# Fitting an antibody to a RelE/ParE family toxin

How can an antibody grip a surface where long, charged side chains stand beside prolines and exposed backbone? Polar groups give up water on binding, and each needs a well-placed partner in return. That is the problem at this largely helical, arginine-rich site on a RelE/ParE family toxin from a type II toxin-antitoxin system of Phenylobacterium sp.

Target sequence: MVRSVSRYSEIVILSWGNDDAKAVFEGRSPRAVPTMILKRARRILAQLNAAAVIGDMGSPPGNMLHKLKGTNTWAVRVNEQHRVTLQWTDEGPEEVRLGDYH

Starting antibody Fv: VH: EVQLVQSGAEVKKPGESLKISCRGSGYSIELYFSGWVRQMPGKGLEWMGIIYLRLDILRYSPSFQGQVTISADKSINTAYLQWSSLKASDTAMYYCARDDDDDPGFALDLEYWGQGTLVTVSS VL: DIQMTQSPSSLSASVGDRVTITCRASQSIGILLNWYQQKPGKTPKLLIYAARFLDSGVPSRFSGSGSGTDFTLTISSLQPEDFATYYCQQSRGRFPYSFGQGTKVEIK

Structure prediction before any mutation:
Amino acid sequence: MVRSVSRYSEIVILSWGNDDAKAVFEGRSPRAVPTMILKRARRILAQLNAAAVIGDMGSPPGNMLHKLKGTNTWAVRVNEQHRVTLQWTDEGPEEVRLGDYH
Amino acid sequence: EVQLVQSGAEVKKPGESLKISCRGSGYSIELYFSGWVRQMPGKGLEWMGIIYLRLDILRYSPSFQGQVTISADKSINTAYLQWSSLKASDTAMYYCARDDDDDPGFALDLEYWGQGTLVTVSS
Amino acid sequence: DIQMTQSPSSLSASVGDRVTITCRASQSIGILLNWYQQKPGKTPKLLIYAARFLDSGVPSRFSGSGSGTDFTLTISSLQPEDFATYYCQQSRGRFPYSFGQGTKVEIK
């Protein structure tokens, strides 16, 4: 099955798990997201939107890509306190969330 | 206001040693990646190496491994680039630069640059 | 190591022209690509990070696009202060985070 075939090799985020992730991706600055992480979070979300395979999120190494044990949820580090989580599906990334650890 | 101030221009002869400096202000050199970039006359930018004191990271580009020494002294917030024996082909502009982000999780975006140190090596 | 190839090596254009510079990576780098501007006799300046985001203070006539191996820097309406050399730089994986060879933009 060809993922996101409408644009060669390009992946589009299919759904959002929270409004903050969507807002940051769209270039907005939601109140709940500290200003100091906006550049980093925006980069990660744009990278995810362009990923051809989940492994693309493993670079740079500081993304600390890992799969949450016993799930199809993947996590990408934004900083010590924030991460992006997502479901990686054959259709692309879904339920993309930006949030705190905890 | 982050600033990187490099030592002044140098005119040297082949075989001489040289150590040039890059003094940071407005931040702690221990907490950020710093690197050295060479630009030969009329040519492009090329990495020489990077240093990050917090995690003891020191990496050289392959063509510079063994050719130069990169170091830093956190007590005076200064990074260094040095040659034990200069060659005429070392004639170039040398920039120091700092990564934008203090989080080790990073993409290396060179937001801050020193003014450059021109090194001329001729007999 | 990842090789970055820019094209063209140089170009001449008039004030007001749309200018396009391309950068190709030897293997996929996703969106981990930066663009720098270097005016003659000056230090390089970060223009664009992560392929498409403008650094602080960069005029909106600059834009970046692309992912994977093929990337583009566009100046929508060239200004006299835009004559410079432009470099792409990848930041995927591990050091060295190589630069392209540069594209010199000259005002006709």

All structures and binding effects here are computed rather than measured, and may be mistaken. Antibody residues are marked heavy or light and numbered sequentially along each chain. Each candidate is made from the current lead and compared with it. The first lead is the starting design, which the model cannot place reliably on the target.

## Heavy R54Y

Q: What happens when tyrosine replaces heavy Arg54 in CDR-H2?

A: The candidate is less likely to bind, by the model, and is dropped. A positive charge gives way to an aromatic ring, but neither version has a dependable pose to explain the loss.

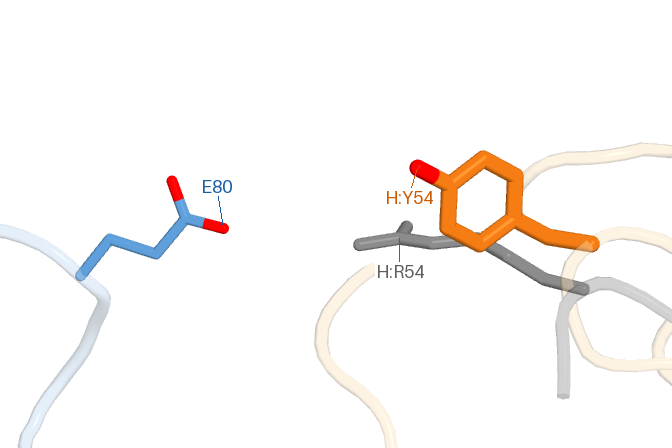
Heavy R54Y is shown with target Glu80, with the old side chain gray, the new one orange and the target blue. In every panel, a dashed line is a polar contact in that particular model; the text follows the consensus of the predictions, so the two can differ.

## Light F53V

Q: How does valine compare with light Phe53 in CDR-L2?

A: The candidate is predicted to bind more weakly, so phenylalanine stays. Valine offers less nonpolar surface, though with both poses uncertain, no particular contact can be blamed.

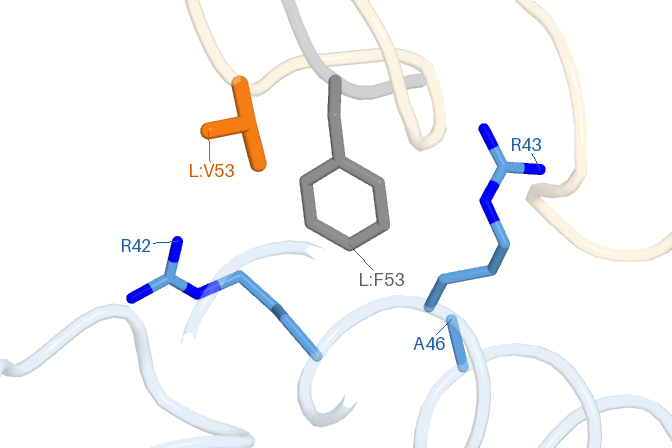
Light F53V is shown with target Arg42, Arg43 and Ala46.

## Heavy D100E

Q: What comes of lengthening heavy Asp100 in CDR-H3 to glutamate?

A: By the model, binding is less likely, and aspartate remains. The charge is unchanged, which suggests that geometry matters, but there is no reliable pose to inspect.

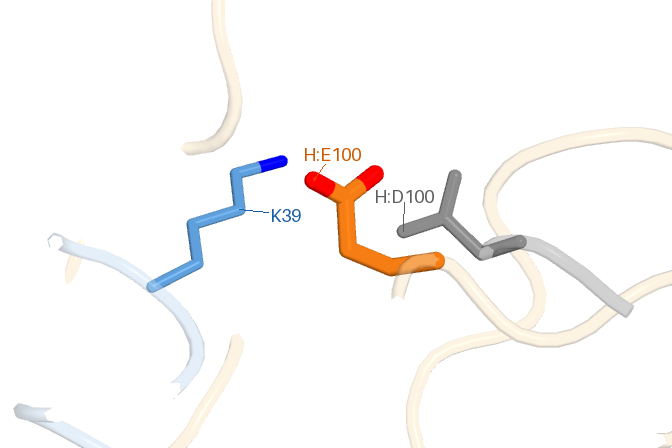
Heavy D100E appears with target Lys39.

## Heavy D100Y

Q: What does tyrosine do at the same position?

A: This candidate is predicted to bind more weakly and is set aside, its placement again unresolved. Both replacements are larger than aspartate, so the position may prefer a short side chain.

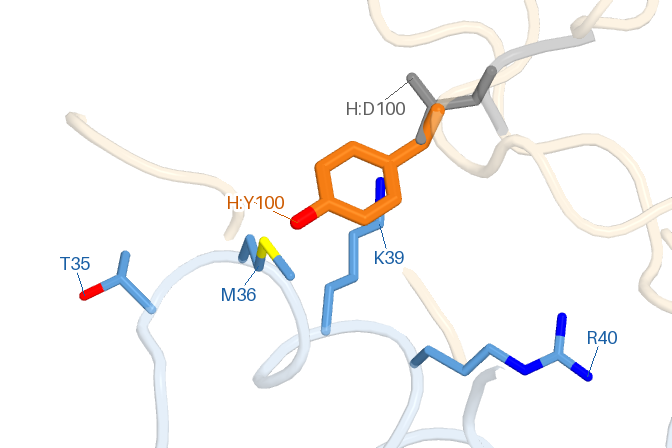
Heavy D100Y appears with target Thr35, Met36, Lys39 and Arg40.

## Light R52K

Q: What follows from exchanging light Arg52 in CDR-L2 for lysine?

A: Predicted binding is about the same, and the current lead keeps arginine. Lysine preserves the positive charge and makes no lasting contact with the target.

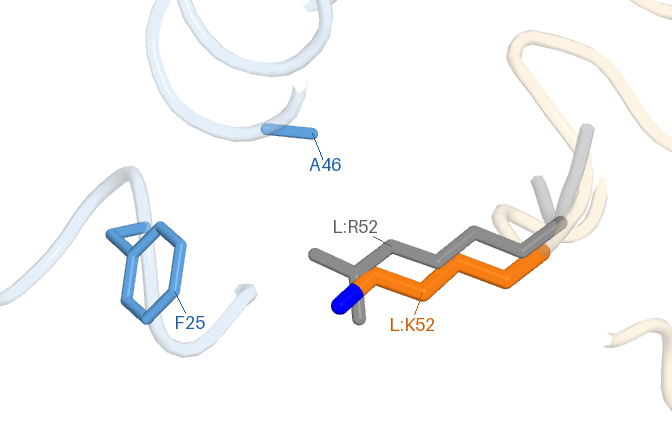
Light R52K is drawn with target Phe25 and Ala46.

## Heavy F106R

Q: What happens when arginine replaces heavy Phe106 in CDR-H3?

A: The candidate is more likely to bind, by the model, and becomes the current lead. A credible pose now emerges. Heavy Arg106 rests against target Arg40 and Gly62, and hydrogen-bonds to target Asn63 and the backbone of Gly62, Arg77 and Val78.

Arginine's tip can donate hydrogen bonds in several directions, which a phenyl ring cannot. These bonds probably outweigh the repulsion from nearby target Arg40.

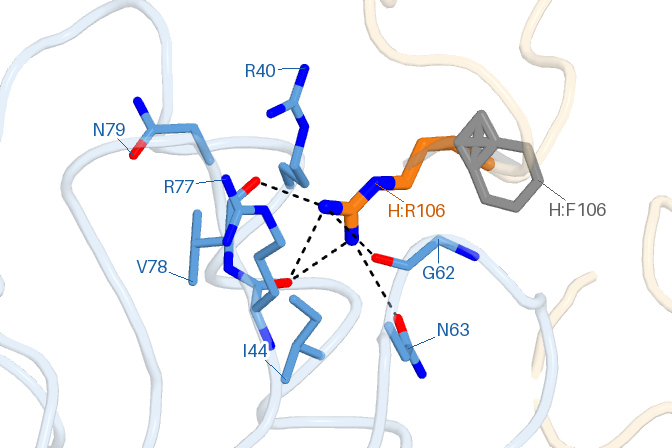
Heavy F106R is drawn with target Arg40, Gly62, Asn63, Arg77 and Val78.

## Heavy D101E

Q: How does glutamate fare in place of heavy Asp101 in CDR-H3?

A: The antibody is predicted to bind more weakly, so the edit is discarded. Aspartate forms a salt bridge with target Arg40, whereas with glutamate the pose becomes uncertain. The extra methylene may put the charge out of position.

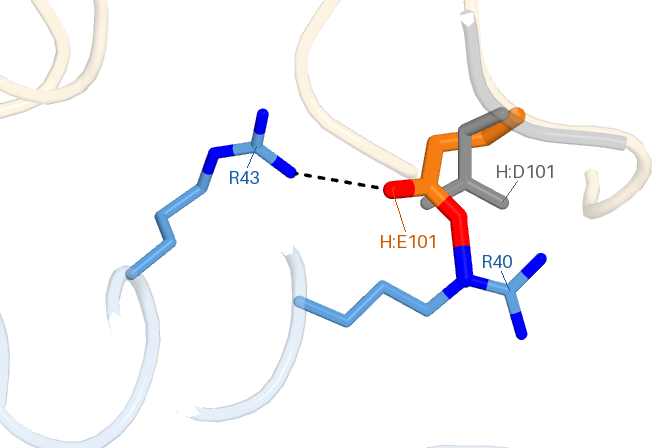
Heavy D101E is shown with target Arg40 and Arg43.

## Heavy D101W

Q: How does tryptophan fare there?

A: By the model, this candidate is far less likely to bind, and aspartate stays. Tryptophan cannot form the salt bridge to target Arg40, and no clear pose survives. Together, the two replacements suggest that both compactness and negative charge matter here.

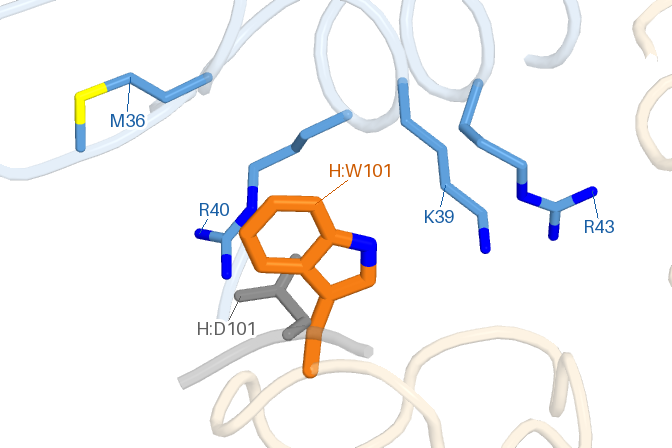
Heavy D101W is shown with target Met36, Lys39, Arg40 and Arg43.

## Heavy L108D / light R92Y

Q: What if heavy Leu108 in CDR-H3 becomes aspartate and light Arg92 in CDR-L3 becomes tyrosine?

A: The candidate is predicted to bind more tightly, and both edits carry forward. Leucine has no stable target partner, while aspartate lies against target Arg43 and forms a salt bridge with it. Light Arg92 only grazes target Ser59, while tyrosine packs against it. Heavy Ala107 loses its contact with target Arg43.

Both edits make the antibody less positive, which plausibly suits this basic site, but their contributions cannot be separated.

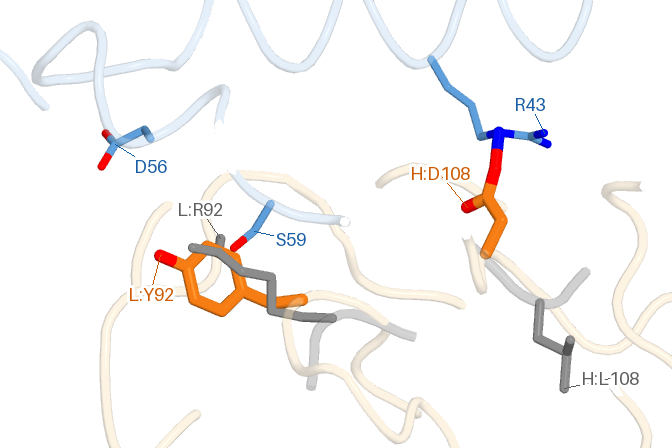
Heavy L108D / light R92Y appears with target Arg43, Asp56 and Ser59.

## Heavy R106E / light Y92L

Q: What if heavy Arg106 becomes glutamate and light Tyr92 becomes leucine?

A: The result is predicted to bind more weakly, and neither edit is kept. Glutamate still touches target Pro60 but loses arginine's hydrogen bonds, and leucine loses contact with target Ser59. The pose shifts, and the salt bridge from heavy Asp102 to target Arg40 breaks.

An acid might seem suited to the neighborhood of target Arg40 and Arg77, but a carboxylate cannot donate hydrogen bonds to backbone carbonyls. That may contribute, although either edit could be responsible.

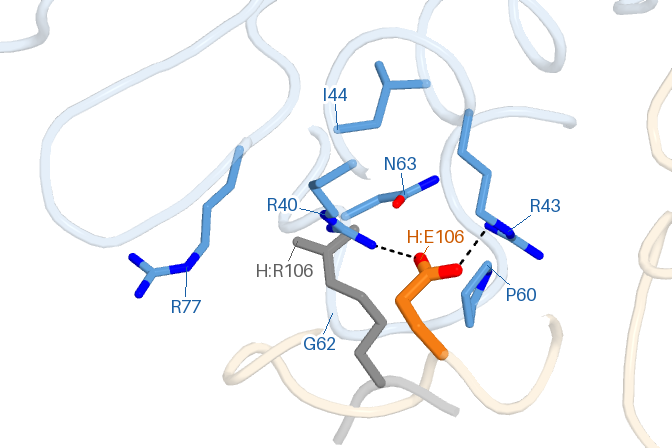
Heavy R106E appears with target Arg40, Pro60, Gly62, Asn63 and Arg77.

## Light R94P

Q: What is the effect of proline in place of light Arg94 in CDR-L3?

A: Binding is less likely, by the model, so arginine remains. It has no persistent target contact, yet proline leaves the pose in doubt. Contacts do not explain this, though proline's constrained backbone may distort the loop.

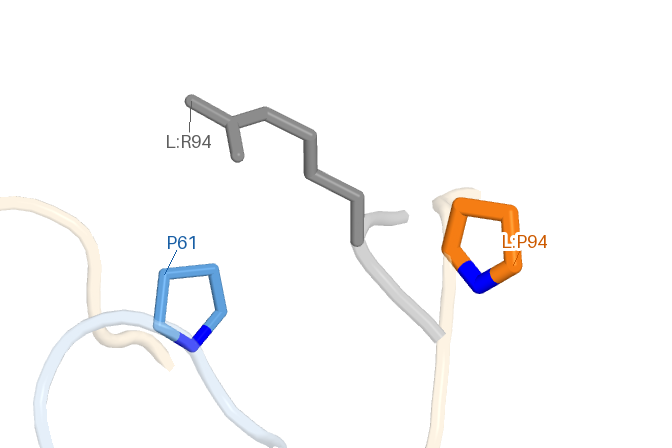
Light R94P is drawn with target Pro61.

## Heavy D109M

Q: How does methionine compare with heavy Asp109 in CDR-H3?

A: The candidate is about as likely to bind, by the model, and the current lead stands. Salt bridges to target Lys39 and Arg43 give way to packing against Lys39. Heavy Asp108 also stops packing against target Arg43, and heavy Arg106 comes close to that like charge. Meanwhile, heavy Arg54 gains a salt bridge with target Glu80, so gains and losses may cancel.

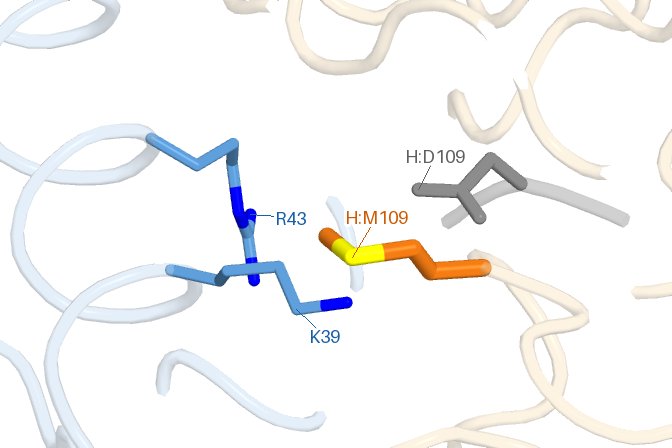
Heavy D109M is drawn with target Lys39 and Arg43.

## Heavy G105D / light I31V

Q: What happens with aspartate for heavy Gly105 in CDR-H3 and valine for light Ile31 in CDR-L1?

A: This candidate is predicted to bind far more tightly and takes over as the current lead. Glycine only brushes target Pro60, Pro61 and Gly62, whereas aspartate settles against Pro61 and makes a backbone-to-backbone hydrogen bond with Gly62. Valine keeps isoleucine's contacts with target Ala46 and Gln47.

Target Arg40 gains a hydrogen bond with the backbone of heavy Asp100 and a salt bridge with heavy Asp108, and light Leu32 now meets target Pro60. Packing is lost between heavy Asp100 and target Lys39, and between heavy Arg106 and target Arg40. Replacing glycine may steady the loop while adding complementary charge, but neither edit is tested alone.

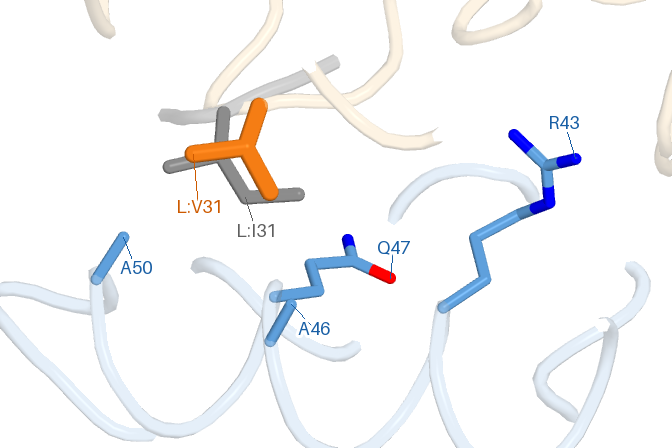
Light I31V is shown with target Arg43, Ala46, Gln47 and Ala50.

## Light G30S

Q: What does serine do in place of light Gly30 in CDR-L1?

A: By the model, the antibody is more likely to bind, and the edit is kept. Glycine makes no consistent target contact, while serine lightly touches target Gln47 and Ala50. So faint a contact explains little, and reduced loop flexibility may contribute.

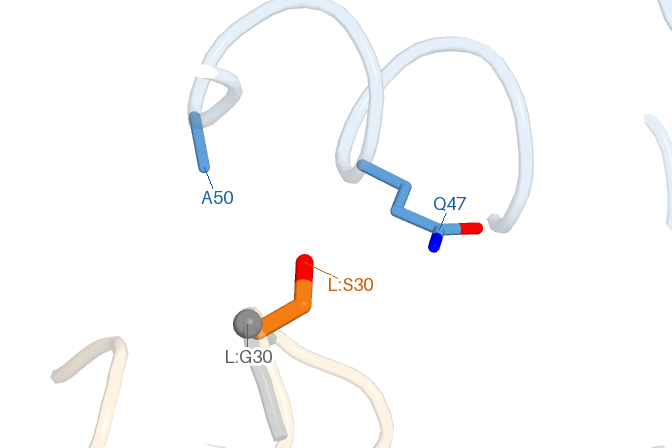
Light G30S is shown with target Gln47 and Ala50.

## Heavy L110Y / light S91T

Q: What if heavy Leu110 in CDR-H3 becomes tyrosine and light Ser91 in CDR-L3 becomes threonine?

A: Predicted binding is essentially unchanged, and neither edit is adopted. Neither residue at heavy position 110 engages the target steadily. Threonine loses serine's hydrogen bond to target Arg43, and light Arg52 and Phe53 lose their contacts with target Phe25. The contacts do not reveal why these losses cost so little.

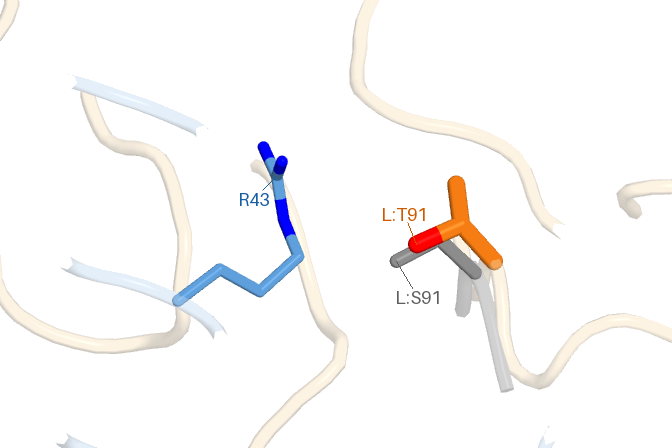
Light S91T appears with target Arg43.

## Heavy G105D/F106R/L108D with light G30S/I31V/R92Y

The best design overall carries these edits and is predicted to bind far more tightly than the start, with a confidently modelled interface.

Final sequence: VH: EVQLVQSGAEVKKPGESLKISCRGSGYSIELYFSGWVRQMPGKGLEWMGIIYLRLDILRYSPSFQGQVTISADKSINTAYLQWSSLKASDTAMYYCARDDDDDPDRADDLEYWGQGTLVTVSS VL: DIQMTQSPSSLSASVGDRVTITCRASQSISVLLNWYQQKPGKTPKLLIYAARFLDSGVPSRFSGSGSGTDFTLTISSLQPEDFATYYCQQSYGRFPYSFGQGTKVEIK

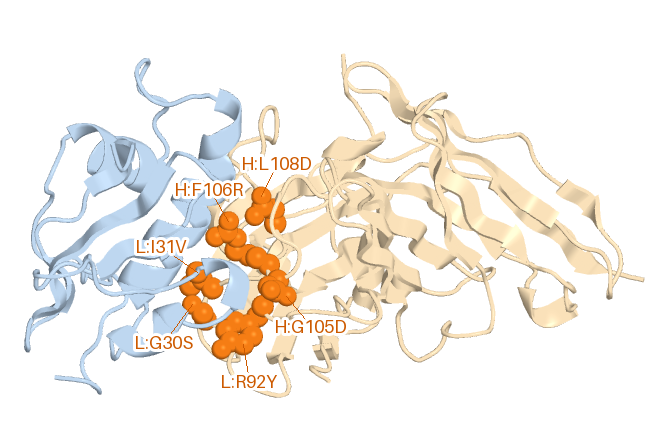
The whole final complex shows the target in pale blue, the antibody in pale orange and the side chains that differ from the start as orange spheres.

## What this target wants from a binder

The predictions favor an acidic CDR-H3 facing target Lys39, Arg40, Arg43 and Arg77. Heavy Asp101, Asp102, Asp103, Asp108, Asp109 and Glu111 supply the salt bridges, although methionine serves about as well at position 109. Within this loop, they favor a hydrogen-bond donor, heavy Arg106, reaching the target backbone, with heavy Asp105 beside target Pro61. Outside it, heavy Arg54 pairs with target Glu80.

On the light chain, the favored design has small Ser30 and nonpolar Val31 and Leu32 near target Gln47, with aromatic packing from Tyr49, Phe53 and Tyr92. Light Asn34 and Ser91 hydrogen-bond to target Arg43, and light Asp55 pairs with target Lys39.

The predictions argue against enlarging heavy Asp100 or Asp101, even to glutamate, shrinking light Phe53 to valine, or placing proline at light position 94. They also disfavor heavy R106E / light Y92L. Negative charge appears to suit this site best when it sits on short side chains and leaves the hydrogen bonds to the target backbone intact.